An arginine, set between two aspartates in the nearby sequence, stands out on the loops that make up this binding site. The target is a pentapeptide repeat-containing protein from Actinomycetes, possibly just one domain of it, and the binder is an antibody Fv. Every structure and outcome here is a model's prediction, untested in the lab.

Target: PDRSGADLAGADLRGADLRRADLRGTVLIGADLRRADLRGADLLGADTRGADLGGTDLRDALFLTRTQLDAARGDRVTHLPAWADRPAHWPA

Starting design: VH: EVQLVESGGGLVQPGGSLRLSCAASGFTLSSYSMHWVRQAPGKGLEWVASILIILGLTSYADSVKGRFTISADTSKNTAYLQMNSLRAEDTAVYYCARKVRHNRPYSGVERNSYWGQGTLVTVSS VL: DIQMTQSPSSLSASVGDRVTITCRASQSSGNYVAWYQQKPGSAPSLLIYSASSLASGVPSRFSGSRSGTDFTLTISSLQPEDFATYYCQQSGEGMRSTFGQGTKVEIK

Numbering runs sequentially along each chain. Binder residues are marked heavy-chain or light-chain, and all others, including that arginine, Arg14, belong to the target.

## Tyrosine in CDR-H3

What does heavy-chain Pro105Tyr do? The mutant ranks worse than the starting design. The proline packs against Ala9, whereas the tyrosine version yields no reliable pose. A large aromatic ring may be a poor substitute for a compact one that also constrains the backbone.

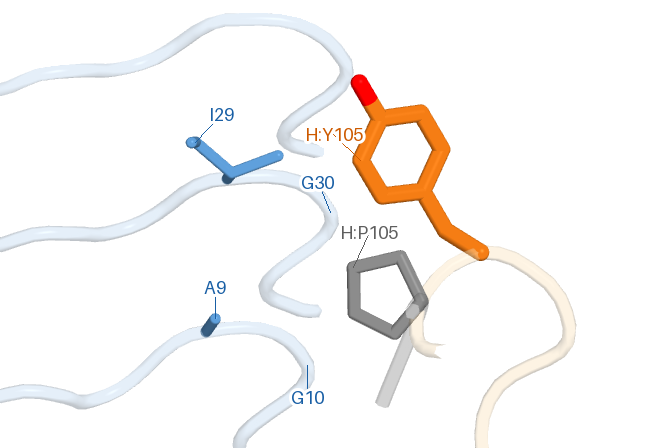
Heavy-chain Pro105Tyr is overlaid on the earlier pose near Ala9, Gly10 and Ile29, with the old side chain gray, the new one orange and target residues blue. The close-ups each come from a single predicted structure, whose polar contacts are dashed; a bond that most other predictions lack is treated as absent in the text.

## Leucine, lysine and proline

How do heavy-chain Ile54Leu and Arg101Lys fare with light-chain Ser29Pro? The calculation disfavors them. In the current lead, heavy-chain Ile54 rests on Arg3, and light-chain Ser29 grazes Arg14. Heavy-chain Arg101 hydrogen-bonds to the Ala9 backbone and lies against Gly10 and Ala11. Lysine keeps its charge but not its flat guanidinium group, though an uncertain pose leaves the cause open.

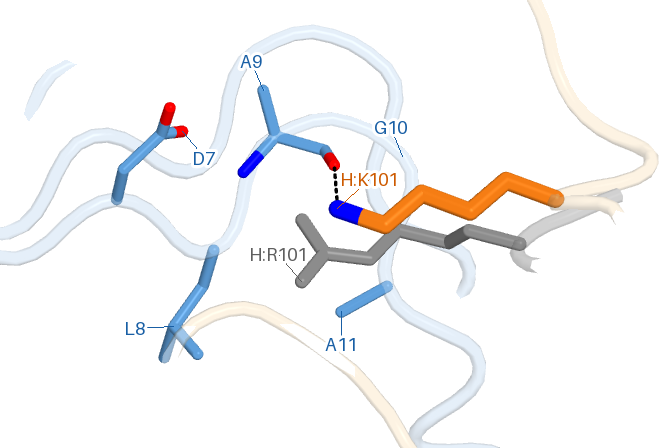
Heavy-chain Arg101Lys is shown with Ala9, Gly10 and Ala11.

## Serine in CDR-H3

What about heavy-chain Pro105Ser? It is inferior by the score, and cannot be placed with confidence. Since small and large replacements both fall short beside Ala9, proline's shape or stiffness probably matters.

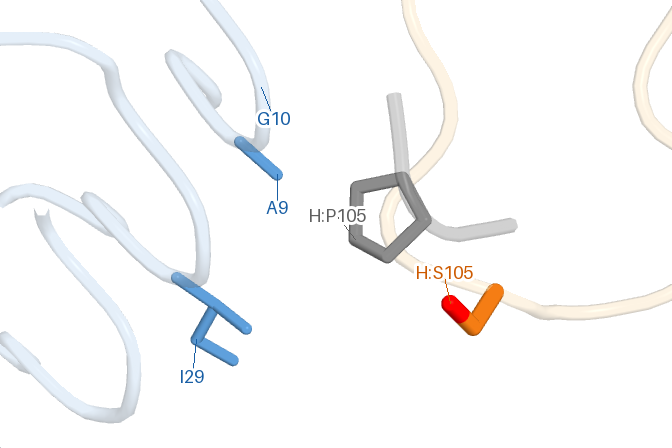
Heavy-chain Pro105Ser is overlaid on the earlier pose beside Ala9, Gly10 and Ile29.

## Two leucines and an arginine

What follows from heavy-chain Pro105Leu with light-chain Ser29Leu and Tyr32Arg? Predicted binding is weaker, and the pose is unsettled. Besides removing the proline, this mutant gives up light-chain Tyr32, which packs against Arg14 and hydrogen-bonds to Asp32. An arginine there might repel Arg14, but the swaps cannot be judged separately.

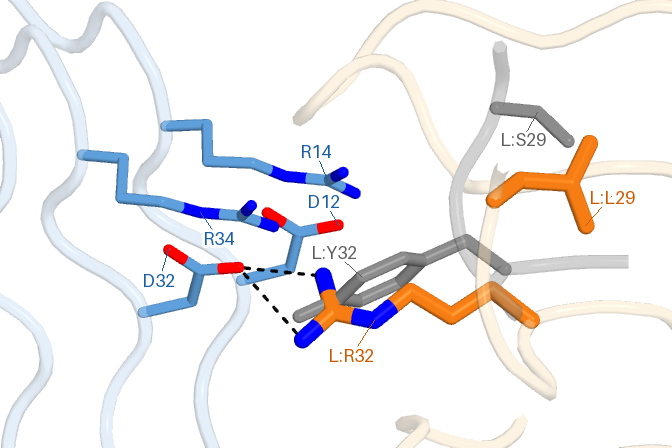
Light-chain Tyr32Arg and Ser29Leu appear with Asp12, Arg14, Asp32 and Arg34.

## Phenylalanine and two acids

How does the design respond to heavy-chain Tyr106Phe with light-chain Tyr32Glu and Glu93Asp? The modelled interface deteriorates, with no dependable pose. Heavy-chain Tyr106, which lies on Ala9, loses its hydroxyl, and light-chain Glu93, which brushes Arg14, gets shorter. A glutamate at light-chain 32 could attract Arg14, but it lacks the ring and might repel Asp32.

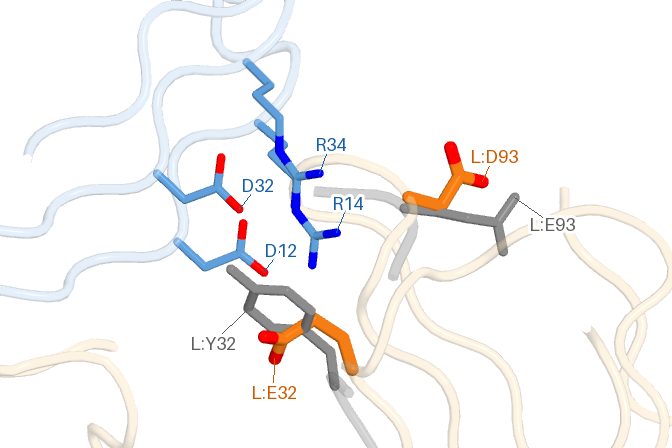
Light-chain Tyr32Glu and Glu93Asp are drawn with Asp12, Arg14 and Asp32.

## Tryptophan in CDR-H2

What is the effect of heavy-chain Ile54Trp? This mutant ranks worse. The isoleucine sits against Arg3, and no convincing arrangement emerges with tryptophan, whose double ring may be too bulky here.

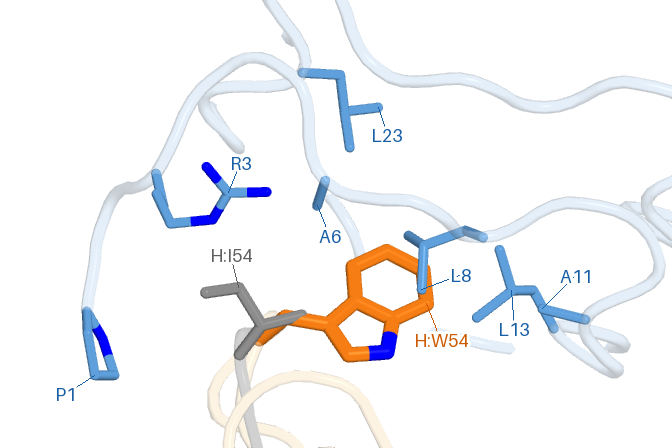
Heavy-chain Ile54Trp is overlaid on the earlier pose near Arg3, Ala6 and Leu8.

## Changes in CDR-H2 and CDR-L3

Where do heavy-chain Leu57Phe and light-chain Gly92Ala and Gly94Asp take the design? The result is inferior by the score. Heavy-chain Leu57 skims Leu13, Ala16, Asp17 and Leu18. Light-chain Gly92 makes a backbone hydrogen bond to Arg14, while light-chain Gly94 just reaches Asp12 and Arg14. Replacing glycines could restrict the loop, though the pose is too uncertain to tell.

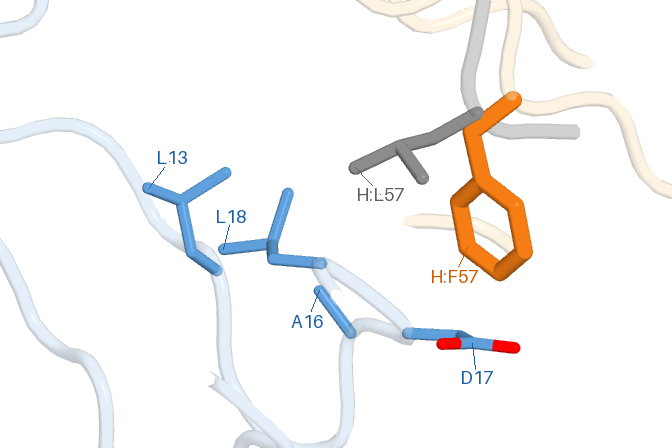
Heavy-chain Leu57Phe is shown beside Leu13, Ala16, Asp17 and Leu18.

## Valine, proline and threonine

How do heavy-chain Ile54Val and Arg104Pro fare with light-chain Ser29Thr? The calculation favors them, and this mutant becomes the current lead. The valine packs on Ala6 and Leu8 instead of Arg3, plausibly a good match for a small hydrophobic side chain. Heavy-chain 104 gives up its salt bridge to Asp7, and heavy-chain Asn103 leaves Gly10. Neither the new proline nor the threonine makes steady contact. No single swap can take the credit, but the salt bridge appears dispensable.

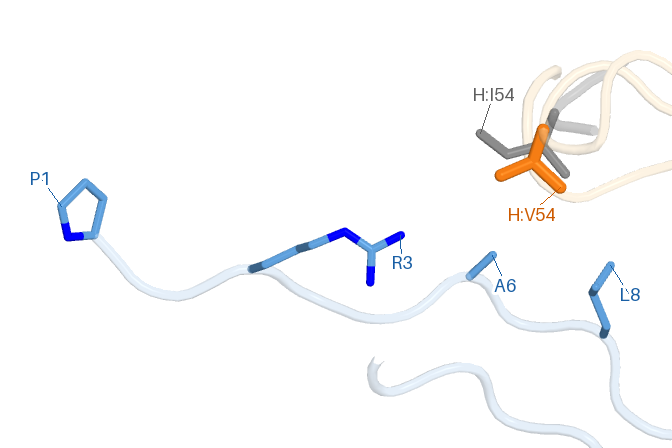
Heavy-chain Ile54Val appears with Arg3, Ala6 and Leu8.

## Lysine in CDR-L1

What does light-chain Tyr32Lys do alone? Predicted binding is weaker, with no trustworthy pose. Lysine could pair with Asp32, yet it has no flat face to lay against Arg14. With the position isolated, the tyrosine's combination of packing and hydrogen bonding looks valuable.

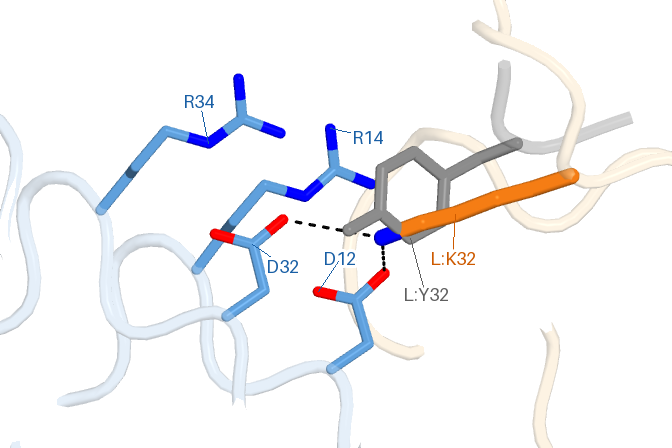
Light-chain Tyr32Lys is drawn with Asp12, Arg14, Asp32 and Arg34.

## Valine in CDR-H3

What about heavy-chain Tyr106Val? The modelled interface deteriorates sharply. In the current lead, this tyrosine covers both Ala9 and Ile29. The mutant has no clear placement, but valine is probably unable to reproduce the tyrosine's fit across that patch.

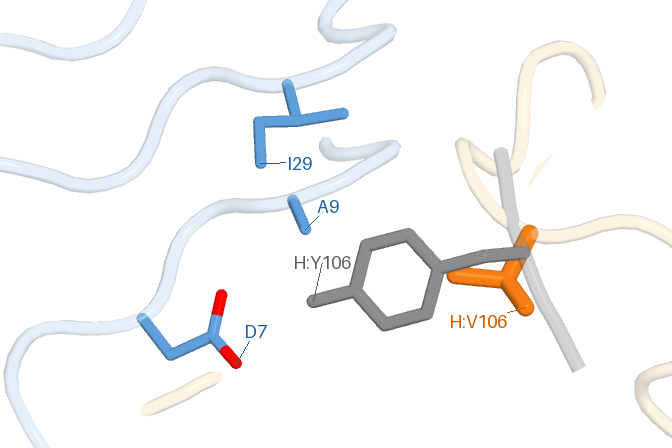
Heavy-chain Tyr106Val is shown near Asp7, Ala9 and Ile29.

## Glycine, leucine and isoleucine

What comes of heavy-chain Ser31Gly and Tyr106Leu with light-chain Tyr32Ile? The mutant ranks far worse, and its pose is unresolved. Heavy-chain Ser31 only brushes Ala6, Asp7 and Leu8, so losing the tyrosines on Ala9 and Arg14 is the likelier cause. Hydrophobic character alone seems insufficient to replace them.

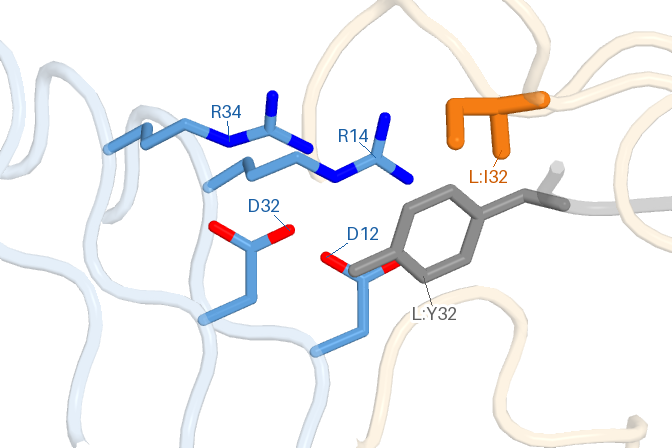
Light-chain Tyr32Ile appears with Asp12, Arg14, Asp32 and Arg34.

## A charge reversal

What happens with heavy-chain Lys99Glu? Predicted binding is much stronger, making this the current lead. Neither residue, at the base of CDR-H3, steadily touches the target. Elsewhere, heavy-chain Arg101 gains packing on Ala11, and light-chain Glu93 settles against Arg14 and forms a salt bridge with Arg35. Light-chain Gly92 loses its hydrogen bond to Arg14. The effect looks indirect, perhaps through a new charge balance that repositions the loops.

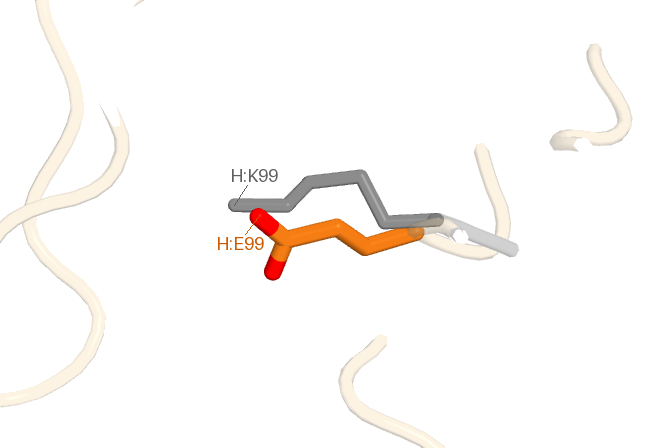
Heavy-chain Lys99Glu is shown, with no target residue close enough to draw.

## Aspartate, asparagine and leucine

How do heavy-chain Glu110Asp and Arg111Asn fare with light-chain Val33Leu? The calculation strongly disfavors them. None has a lasting target contact before or after, yet the interface shifts. Heavy-chain Val54 leaves Ala6, heavy-chain Tyr106 leaves Ala9, and light-chain Glu93 stops packing on Arg14. The light-chain Gly92 hydrogen bond returns, apparently without making up the difference.

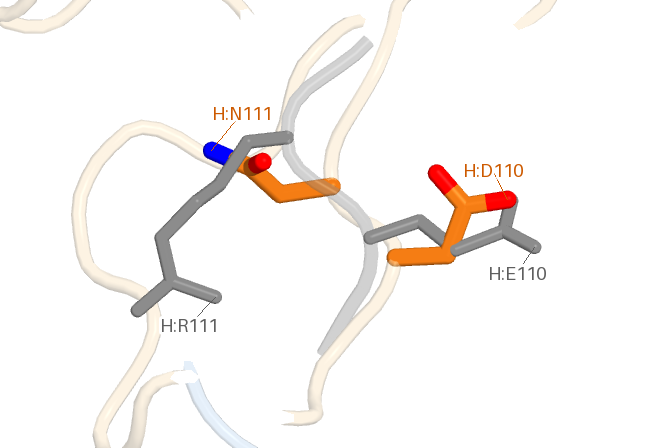
Heavy-chain Glu110Asp and Arg111Asn are shown, with no target residue within drawing range.

## Aspartate alone

What does heavy-chain Glu110Asp do by itself? It is far inferior by the score, and gives no reliable pose. The glutamate has no steady hold on the target, so contacts do not explain why shortening it matters.

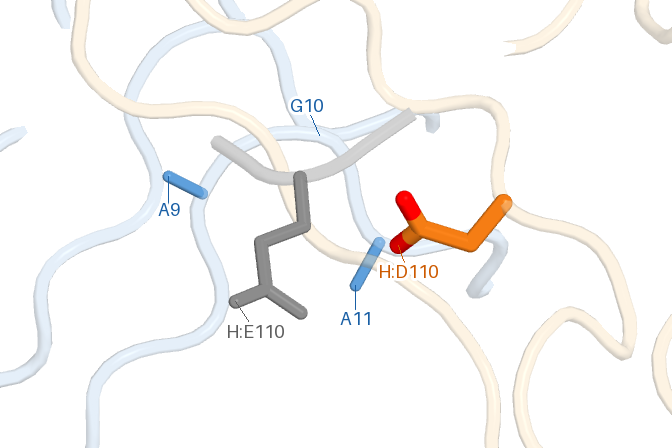
Heavy-chain Glu110Asp is overlaid on the earlier pose, with Ala9, Gly10 and Ala11.

## Aspartate, glycine and tryptophan

And heavy-chain Glu110Asp with light-chain Ala55Gly and Ser97Trp? The modelled interface improves, and all three swaps enter the current lead. None makes steady target contact, but heavy-chain Pro105 now packs on Gly10. Since the aspartate alone ranks far worse, one or both light-chain swaps must change the picture, perhaps by altering how the loops are supported.

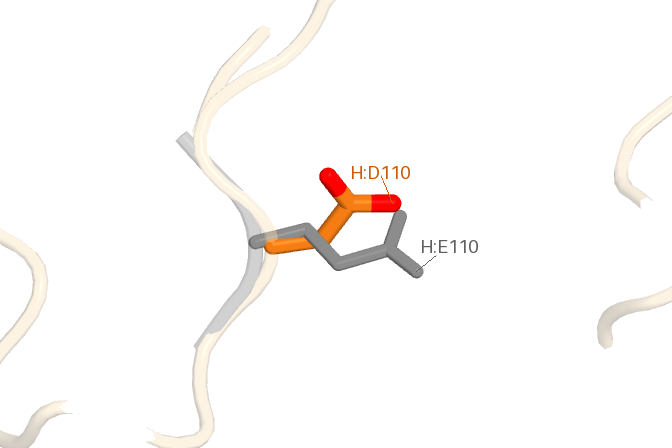
Heavy-chain Glu110Asp is pictured, with no target residue near enough to include.

## Alanine in CDR-H2

What is the effect of heavy-chain Leu55Ala? Predicted binding is much weaker. The leucine nestles against Leu8, Leu13 and Leu18, while the mutant has no well-defined pose. Alanine's lone methyl group would probably leave this hydrophobic patch poorly covered.

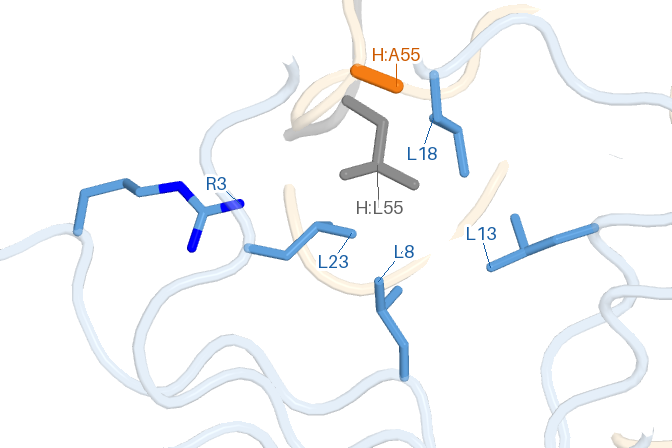
Heavy-chain Leu55Ala is overlaid on the earlier pose among Leu8, Leu13 and Leu18.

## Phenylalanine, threonine and histidine

How do heavy-chain Arg101Phe and Pro105Thr fare with light-chain Tyr32His? The mutant ranks far worse. The arginine packs on Leu8 and Ala11 and hydrogen-bonds to the Ala9 backbone, whereas phenylalanine, with no side-chain donor, only rests on Gly10. Threonine keeps none of the proline's contacts with Ala9, Gly10 and Ile29. Histidine loses Asp12 but preserves the Arg14 packing and Asp32 hydrogen bond, so the heavy-chain swaps are the likelier cause.

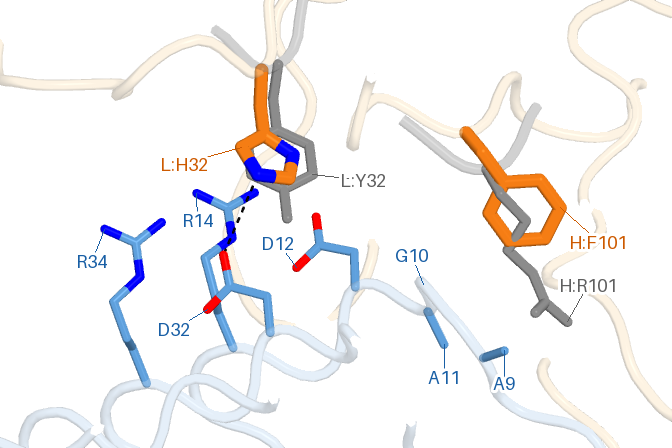
Light-chain Tyr32His and heavy-chain Arg101Phe appear with Ala9, Gly10, Asp12, Arg14 and Asp32.

## What the target wants

The best design overall carries heavy-chain Ile54Val, Lys99Glu, Arg104Pro and Glu110Asp, plus light-chain Ser29Thr, Ala55Gly and Ser97Trp. It ranks far better than the start, and its interface is predicted with confidence.

Final design: VH: EVQLVESGGGLVQPGGSLRLSCAASGFTLSSYSMHWVRQAPGKGLEWVASILIVLGLTSYADSVKGRFTISADTSKNTAYLQMNSLRAEDTAVYYCAREVRHNPPYSGVDRNSYWGQGTLVTVSS VL: DIQMTQSPSSLSASVGDRVTITCRASQSTGNYVAWYQQKPGSAPSLLIYSASSLGSGVPSRFSGSRSGTDFTLTISSLQPEDFATYYCQQSGEGMRWTFGQGTKVEIK

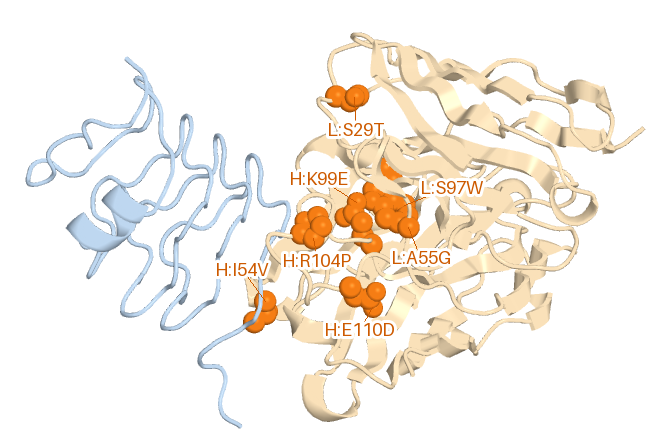
The final complex is shown with the target pale blue, the binder pale orange and side chains that differ from the start as orange spheres.

The predictions favor aliphatic side chains on the target's leucine patch. Heavy-chain Leu55 spans Leu8, Leu13 and Leu18, flanked by heavy-chain Leu52 and Val54 on Leu8 and heavy-chain Leu57 on Leu18. Around Ala9, they favor heavy-chain Arg101 for its backbone hydrogen bond, with heavy-chain Pro105 and Tyr106 laying their rings against Ala9 and Ile29.

At Arg14, the preferred arrangement has light-chain Tyr32 packing alongside it and hydrogen-bonding to Asp32, the light-chain Ser91 backbone holding it, and light-chain Glu93 bridging to Arg35. Behind the interface, glutamate is favored over lysine at heavy-chain 99.

The calculations argue against replacing heavy-chain Pro105, shrinking heavy-chain Leu55 or Tyr106, putting tryptophan at heavy-chain 54, or trading light-chain Tyr32 for a charged side chain. They favor aspartate at heavy-chain 110 only in company with the light-chain Ala55Gly and Ser97Trp swaps.